Student: The target is hydrogenase 1 maturation protease from Alteromonadaceae, possibly only one domain of it: MLSVETTPPIDQIKNAAKRYAIIGVGNLLQRDDGVGVHAVRAMQPLLKSYSNVSCIDAGTLSYELLEWVASSDHTIVIDAAYMRCSPGTVRVFEDEAIADQFKQATTHSVHQITLRDTLLTSQTLYSKPSAVTLIGVEPEAIEWGTSLSPKVNAALSSIIDIAFACLSSDDVQAYKPATQKEAR
The first template is a 69-residue minibinder: QDLYFDFEYFFRLFFRIVYDFRNGKNLDVLAEKVEKALEILEKNKDKSPGVAFLFRLYKRLYKKVKKRQ

Structure prediction before any mutation:
């Protein structure tokens, strides 16, 4: 979905007028459920010099996701998601497309706030809600363990590249939502 | 007492009220639910940053409910 023109080099994310959050969500002790956390931990040293970018290992602390969405202009969330794809598939969803994809709550973790809930809350409570991007990764194995499955592990470089592309362009067209800006 | 369990309850309740608010449910009922939650959260907001955040979040929701009411 991303075009070459919408994936500029990382040095173009120095737009100091916007605050970005990249958030890894998931449980490192549940194999592929930790893919978001693995991705952001790999990205953190690469993004330290950008004062307008926060790169967060949120783990399973559901309120941290909502807190970061509330304080950022654009939030990129990386998480394992059941998308009815082959394992290791990576998809990008923007704003309303997140709600459409996950009409039922994501069920791989019983205690997590879904992105749908977070998006609706942000749109309801704030006059200028964060734009939200989901980088969803289809899991192969969610079970006790610390290692990613081979297929999900092989997707890490793509996940990271997509996340960087989201930081470098306001016009990312991974999935085009129909929704316009919301009233507060 | 399990404070973590109480957090999950209030988070689930919060999102349920947000859904009901967006779908035009009875605002008097929603305001009452938020008021009761705020009473409990206020008594507990100093116990952790998470409870303090949730209290602020419910306060913001209350303002939205009252403004529409």
């Amino acid at each position: 979905m991303l075009s070459v023109e919408t994936t500029p080099p990382i040095d173009q994310i120095k737009n100091a007028a916007k605050r970005y959050a990249i958030i890894g969500v998931g449980n490192l002790l549940q194999r592929d459920d930790g893919v978001g956390v693995h991705a952001v931990r790999a990205m953190q040293p690469l993004l330290k010099s950008y004062s307008n970018v926060s790169c967060i290992d949120a783990g399973t602390l559901s309120y941290e996701l909502l807190e970061w969405v509330a304080s950022s202009d654009h939030t990129i969330v990386i998480d394992a998601a059941y998308m009815r794809c082959s394992p290791g598939t990576v998809r990008v969803f923007e704003d309303e497309a997140i709600a459409d994809q996950f009409k039922q709550a994501t069920t791989h973790s019983v205690h997590q706030i879904t992105l749908r809930d977070t998006l609706l809350t942000s749109q309801t409570l704030y006059s200028k809600p964060s734009a939200v991007t989901l980088i969803g990764v289809e899991p192969e194995a969610i079970e006790w363990g610390t290692s990613l499955s081979p297929k999900v592990n092989a997707a890490l470089s793509s996940i990271i590249d997509i996340a960087f592309a989201c930081l470098s362009s306001d016009d990312v067209q991974a999935y085009k939502p129909a929704t316009q800006k919301e009233a507060r | 007492q399990d404070l973590y369990f109480d957090f999950e309850y209030f988070f689930r309740l919060f999102f349920r009220i947000v859904y009901d608010f967006r779908n035009g449910k009875n605002l008097d009922v929603l305001a009452e639910k938020v008021e009761k939650a705020l009473e409990i959260l206020e008594k507990n907001k100093d116990k952790s940053p998470g409870v303090a955040f949730l209290f602020r979040l419910y306060k913001r929701l209350y303002k939205k409910v009252k403004k529409r009411q």
Which part of the target does the binder cover?

Tutor: Mostly two helical stretches of the target, S62 to A70 and T114 to L125, plus the loop residue Y126. The surface is largely greasy, with charged spots at E67 and D117. The binder meets it with helices 1 and 3. Every structure and every binding outcome we discuss is computed, not measured, so take each as a prediction.

Student: Step 1 combines Y19R in helix 1 (Y19→R) with P49→H in helix 3. Neither old residue has a steady target contact. Any predicted binding benefit from the pair?

Tutor: Yes, a plain predicted benefit, so both mutations enter the template. R19 now forms a salt bridge with the target's D117, and H49 hydrogen-bonds to and packs against the target's E67. Opposite charges probably help at D117, but the mutations arrive together, so the credit can't be divided.

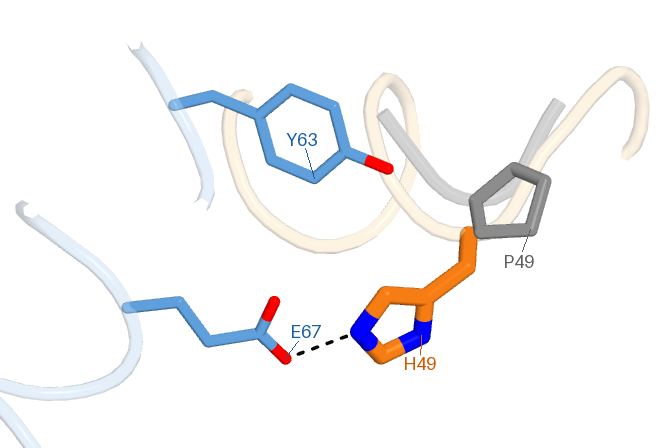
Close-up of P49→H, with the old side chain in gray, the new one in orange and the target's Y63 and E67 in blue. The close-ups each come from a single predicted structure, whose polar contacts are dashed; a bond that most other predictions lack is treated as absent in the text.

Student: Step 2 is F7→L with R22→L, both in helix 1. F7 packs against the target's Y63; R22 lies along L120 and hydrogen-bonds to T124 of the target. Does the pair improve predicted affinity?

Tutor: No, predicted affinity drops sharply, and the template stays as it was. L7 keeps Y63, but L22 has only a faint touch on T124. Leucine can't hydrogen-bond through its side chain, so the loss at position 22 is a likely contributor.

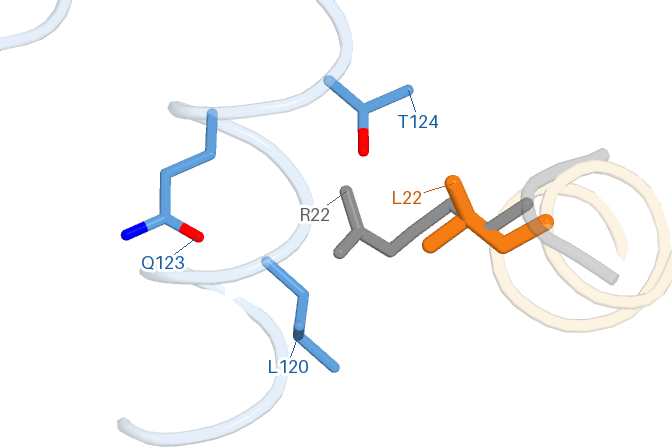
Close-up of R22→L beside the target's L120, Q123 and T124.

Student: Step 3 is F7→P with F14→H, again in helix 1. F7 still packs on the target's Y63, and F14 on its T121 and L125. What is the impact on predicted binding strength?

Tutor: It decreases by a large margin, so the template is kept. P7 still reaches Y63. H14 gains a hydrogen bond to T121 but loses L125, while in helix 3 L57 lets go of L66 and R60 of Y126. Proline tends to disrupt helices and histidine is more polar than phenylalanine; either could be to blame.

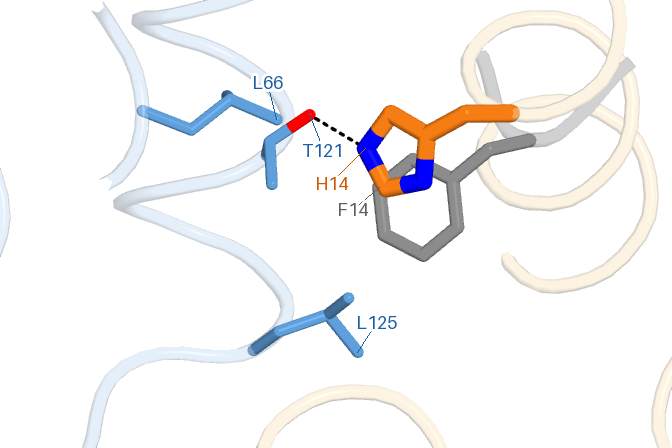
Close-up of F14→H with the target's L66, T121 and L125.

Student: Step 4 is K25→G in a loop and K67→A in helix 3. Neither lysine steadily contacts the target. Keep, cut or indifferent?

Tutor: Indifferent; predicted binding is flat, and the template doesn't change. G25 and A67 contact nothing on the target either, which probably explains the result.

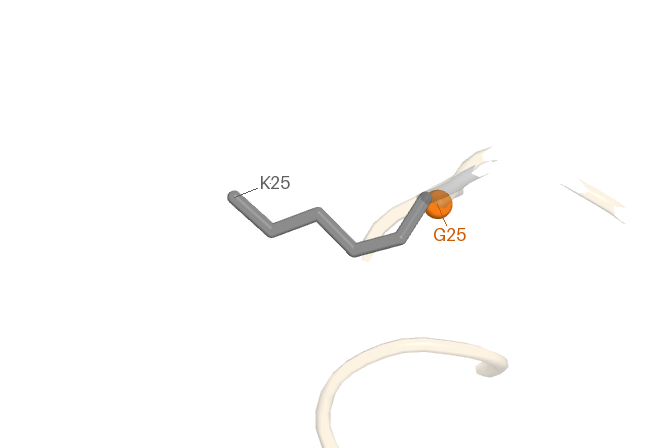
Close-up of K25→G, where no target residue is close enough to be drawn.

Student: Step 5 is F14→Y with R19→N. F14 packs on the target's T121 and L125, and R19 holds the salt bridge to its D117. Any predicted benefit?

Tutor: None; it's a serious predicted liability, and the template stands. The model gives no reliable placement for the new side chains, so their contacts can't be read. Asparagine is uncharged, though, so it can't replace the salt bridge.

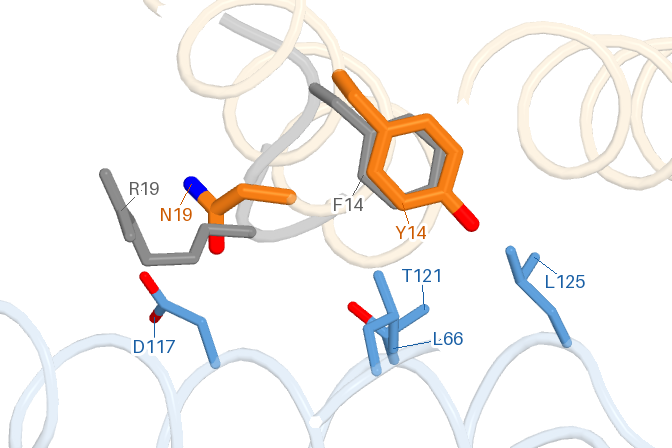
Close-up of F14→Y and R19→N with the target's L66, D117, T121 and L125.

Student: Step 6 is R19→A with F21→M. R19 pairs with the target's D117, and F21 packs on its T124. Is affinity predicted to improve?

Tutor: No, it is predicted to fall a long way, and the template holds. A19 reaches nothing steadily and M21 only grazes T124. Losing the charge pair is a plausible cause, but the weaker contact at 21 may matter as well.

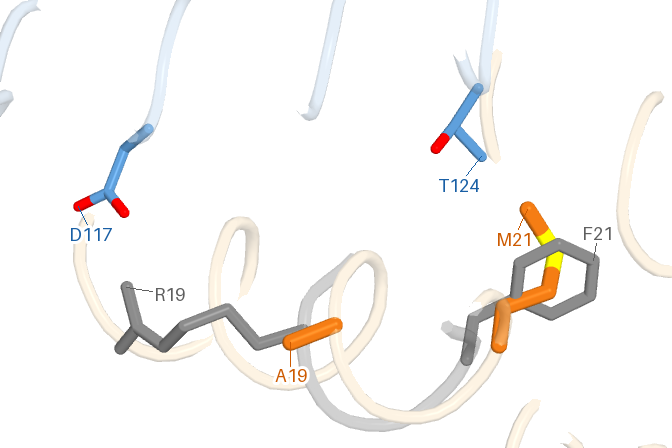
Close-up of R19→A and F21→M with the target's D117 and T124.

Student: Step 7 is E8→Q with R22→W, both in helix 1. E8 has no steady target contact; R22 has L120 and the hydrogen bond to T124. How does predicted binding strength respond?

Tutor: It decreases, though less drastically than in step 6, and the template remains. W22 packs on the target's L120, Q123 and T124, and the binder's V18 and R19 both gain L120. More contact doesn't rescue it. One possible reason is that the arginine's hydrogen bond and charge are gone.

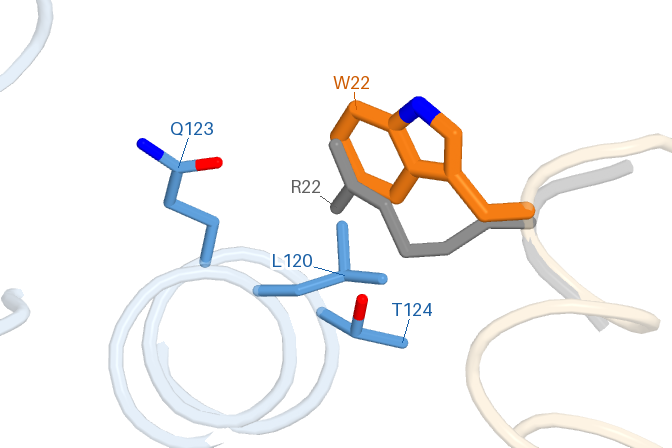
Close-up of R22→W with the target's L120, Q123 and T124.

Student: Step 8 is V18→I in helix 1 and K47→R in helix 2. V18 packs on the target's T124, while K47 has no steady contact. What's the call?

Tutor: Keep; binding is predicted to improve, and both mutations join the template. I18 now packs on the target's L120, T121, T124 and L125, whereas R47 still contacts nothing. Isoleucine's extra carbon probably covers more of the greasy patch, though the two weren't tested apart.

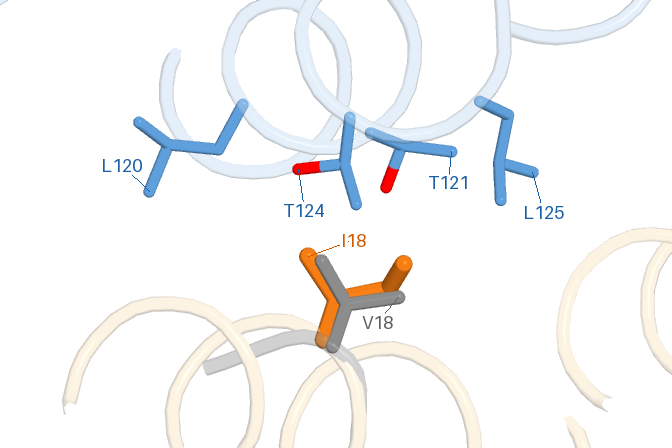
Close-up of V18→I with the target's L120, T121, T124 and L125.

Student: Step 9 is F15→V in helix 1 with R60→Y in helix 3. F15 packs on the target's L66 and D117, R60 on its L125 and Y126. Any benefit predicted?

Tutor: None; the pair is a large predicted liability, and the template is unchanged. V15 keeps D117 but loses L66, while Y60 keeps both its contacts. F11 picks up L66, and I18 loses L120. Valine is much smaller than phenylalanine, so it likely fills the site less well.

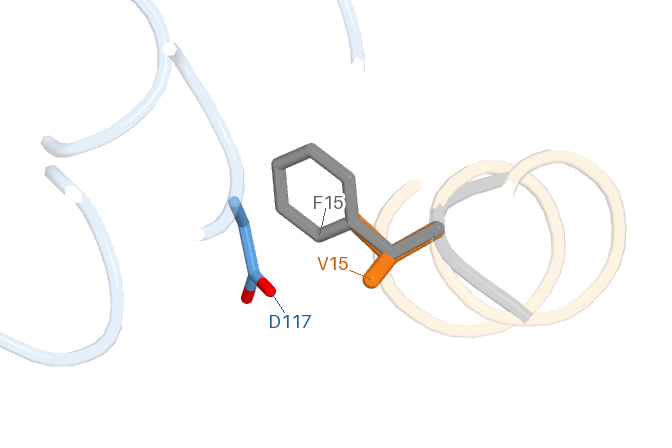
Close-up of F15→V near the target's D117, with the old binder laid onto the new pose.

Student: Step 10 is F14→L with G50→A in helix 3. In this template F14 packs on the target's T121, and G50 only brushes Y63. Does the pair raise predicted affinity?

Tutor: Yes, predicted affinity improves, and both mutations are carried forward. L14 touches L66 and T121 only lightly, but A50 packs on Y63. The binder's F53 gains Y63 and A70, and F15 trades L66 for T118. Alanine's small nonpolar side chain may help at 50; the contacts don't show what L14 contributes.

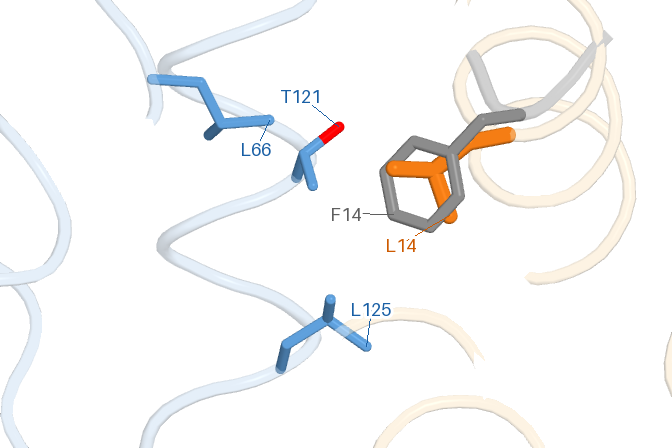
Close-up of F14→L with the target's L66, T121 and L125.

Student: Step 11 is Y9→R in helix 1 and K64→V in helix 3. Y9 has no steady contact; K64 packs on the target's L125. What happens to predicted binding strength?

Tutor: It is essentially unaffected, so the template stays. R9 contacts nothing steadily, V64 lightly touches T124 and L125, and F53 loses Y63. The contact at 64 seems to carry little weight, unless two small effects cancel.

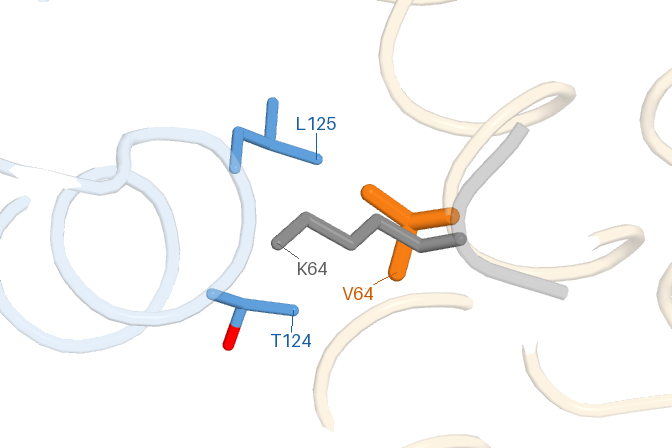
Close-up of K64→V with the target's T124 and L125.

Student: Step 12 pairs Y9→R with F11→L. Y9 is still without a steady contact, and F11 packs on the target's S62 and Y63. Keep, cut or indifferent?

Tutor: Indifferent; predicted binding is flat, and the template is retained. L11 keeps Y63 but drops S62. F15 swaps T118 for L66, and L57 loses Y126. Leucine is still greasy, which may be enough against Y63.

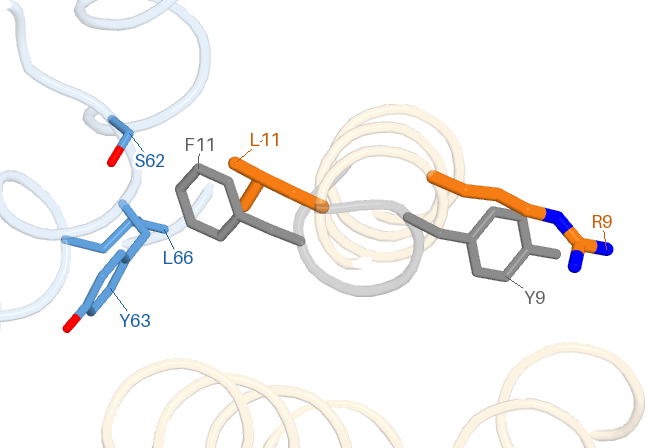
Close-up of Y9→R and F11→L with the target's S62, Y63 and L66.

Student: Step 13 is L14→M with F15→L. L14 lightly touches the target's L66 and T121; F15 packs on its D117 and T118. Any predicted gain?

Tutor: None, and the predicted loss is large, so the template stands. M14 makes the same light touches, but L15 keeps only D117. F11 loses S62, I18 loses L120 and F53 loses A70. The smaller, non-aromatic side chain at 15 is the likelier culprit, though the pair doesn't prove it.

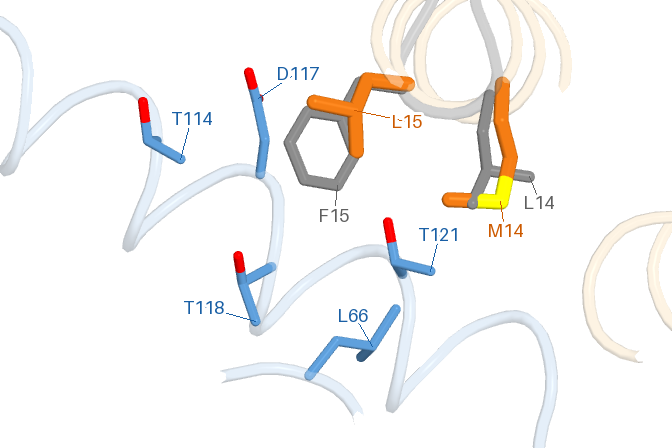
Close-up of L14→M and F15→L with the target's L66, T114, D117, T118 and T121.

Student: Step 14 is I18→L with R60→H. I18 packs on the target's L120, T121, T124 and L125; R60 packs on Y126 and hydrogen-bonds to the backbone of L125. Is affinity predicted to improve?

Tutor: No, it is predicted to drop steeply, and the template is kept. L18 loses L120, H60 barely reaches L125 and Y126, and F15 loses T118. The missing hydrogen bond from position 60 may matter, but leucine's different shape at 18 could too.

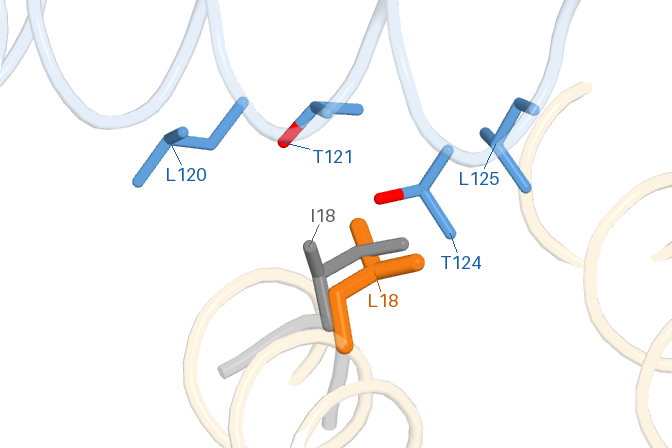
Close-up of I18→L with the target's L120, T121, T124 and L125.

Student: Step 15 is F15→L with R60→Q. F15 has the target's D117 and T118; R60 has Y126 and the bond to L125's backbone. What is the effect on predicted binding strength?

Tutor: A large decrease, leaving the template alone. L15 again keeps only D117. Q60 packs on L125 without the hydrogen bond or Y126, and L57 loses Y126 too. Both replacements are smaller than the originals, which fits the lost contact.

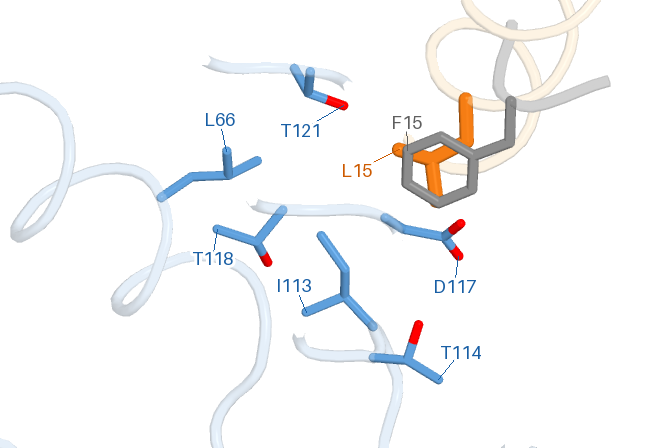
Close-up of F15→L with the target's L66, I113, T114, D117, T118 and T121.

Student: Step 16 is A50→F with F53→M, both in helix 3. A50 packs on the target's Y63, and F53 on its Y63, L66, E67 and A70. Your call?

Tutor: Cut; binding is predicted to worsen, and the template stays. F50 adds E64 to Y63, but M53 keeps only E67. Losing the aromatic ring at 53 may outweigh what F50 gains.

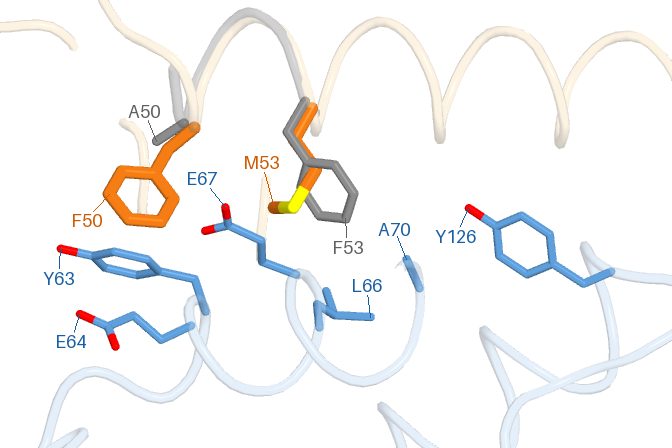
Close-up of A50→F and F53→M with the target's Y63, E64, L66, E67, A70 and Y126.

Student: Step 17 is R19→F with A50→G. R19 holds the salt bridge to the target's D117, and A50 packs on its Y63. Any predicted benefit?

Tutor: None; it's a predicted liability, and the template survives. Neither F19 nor G50 has a steady contact, and F15, I18 and F53 lose T118, L120 and Y63 respectively. The lost charge pair is a reasonable suspect, with A50's lost packing another.

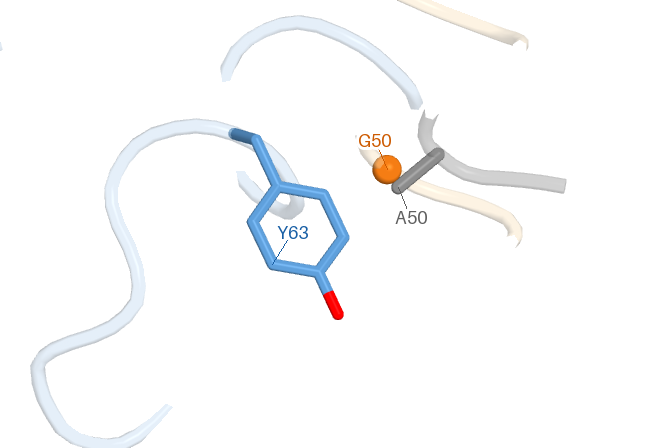
Close-up of A50→G beside the target's Y63.

Student: So which design comes out on top?

Tutor: The template from step 10, predicted to bind far better than the start. It carries F14→L, V18→I, Y19→R, K47→R, P49→H and G50→A: QDLYFDFEYFFRLLFRIIRDFRNGKNLDVLAEKVEKALEILEKNKDRSHAVAFLFRLYKRLYKKVKKRQ

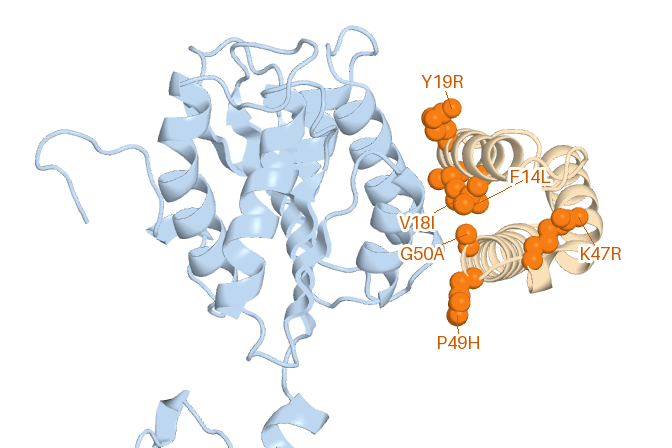
The whole final complex, with the target in pale blue, the binder in pale orange and the side chains that differ from the start as orange spheres.

Student: What does this target want from a binder?

Tutor: The predictions favor a greasy helix 1 face with well-placed arginines. At 15, keep phenylalanine: valine and leucine both come with large losses. At 18, isoleucine looks best, and at 14, leucine fares better than histidine or tyrosine. R19 suits the target's D117; asparagine, alanine and phenylalanine all accompany losses. R22 suits L120 and T124 better than leucine or tryptophan.

In helix 3, the predictions favor a small alanine at 50 against Y63, phenylalanine at 53 across Y63, L66, E67 and A70, and arginine at 60 by L125 and Y126. Positions 11 and 64 look more tolerant, and sites without target contact, such as 25 and 67, seem to matter little. Avoid giving up the charge at 19 or shrinking the aromatic at 15. Nearly all of these mutations were tested in pairs, so treat each single-position lesson as likely, not settled.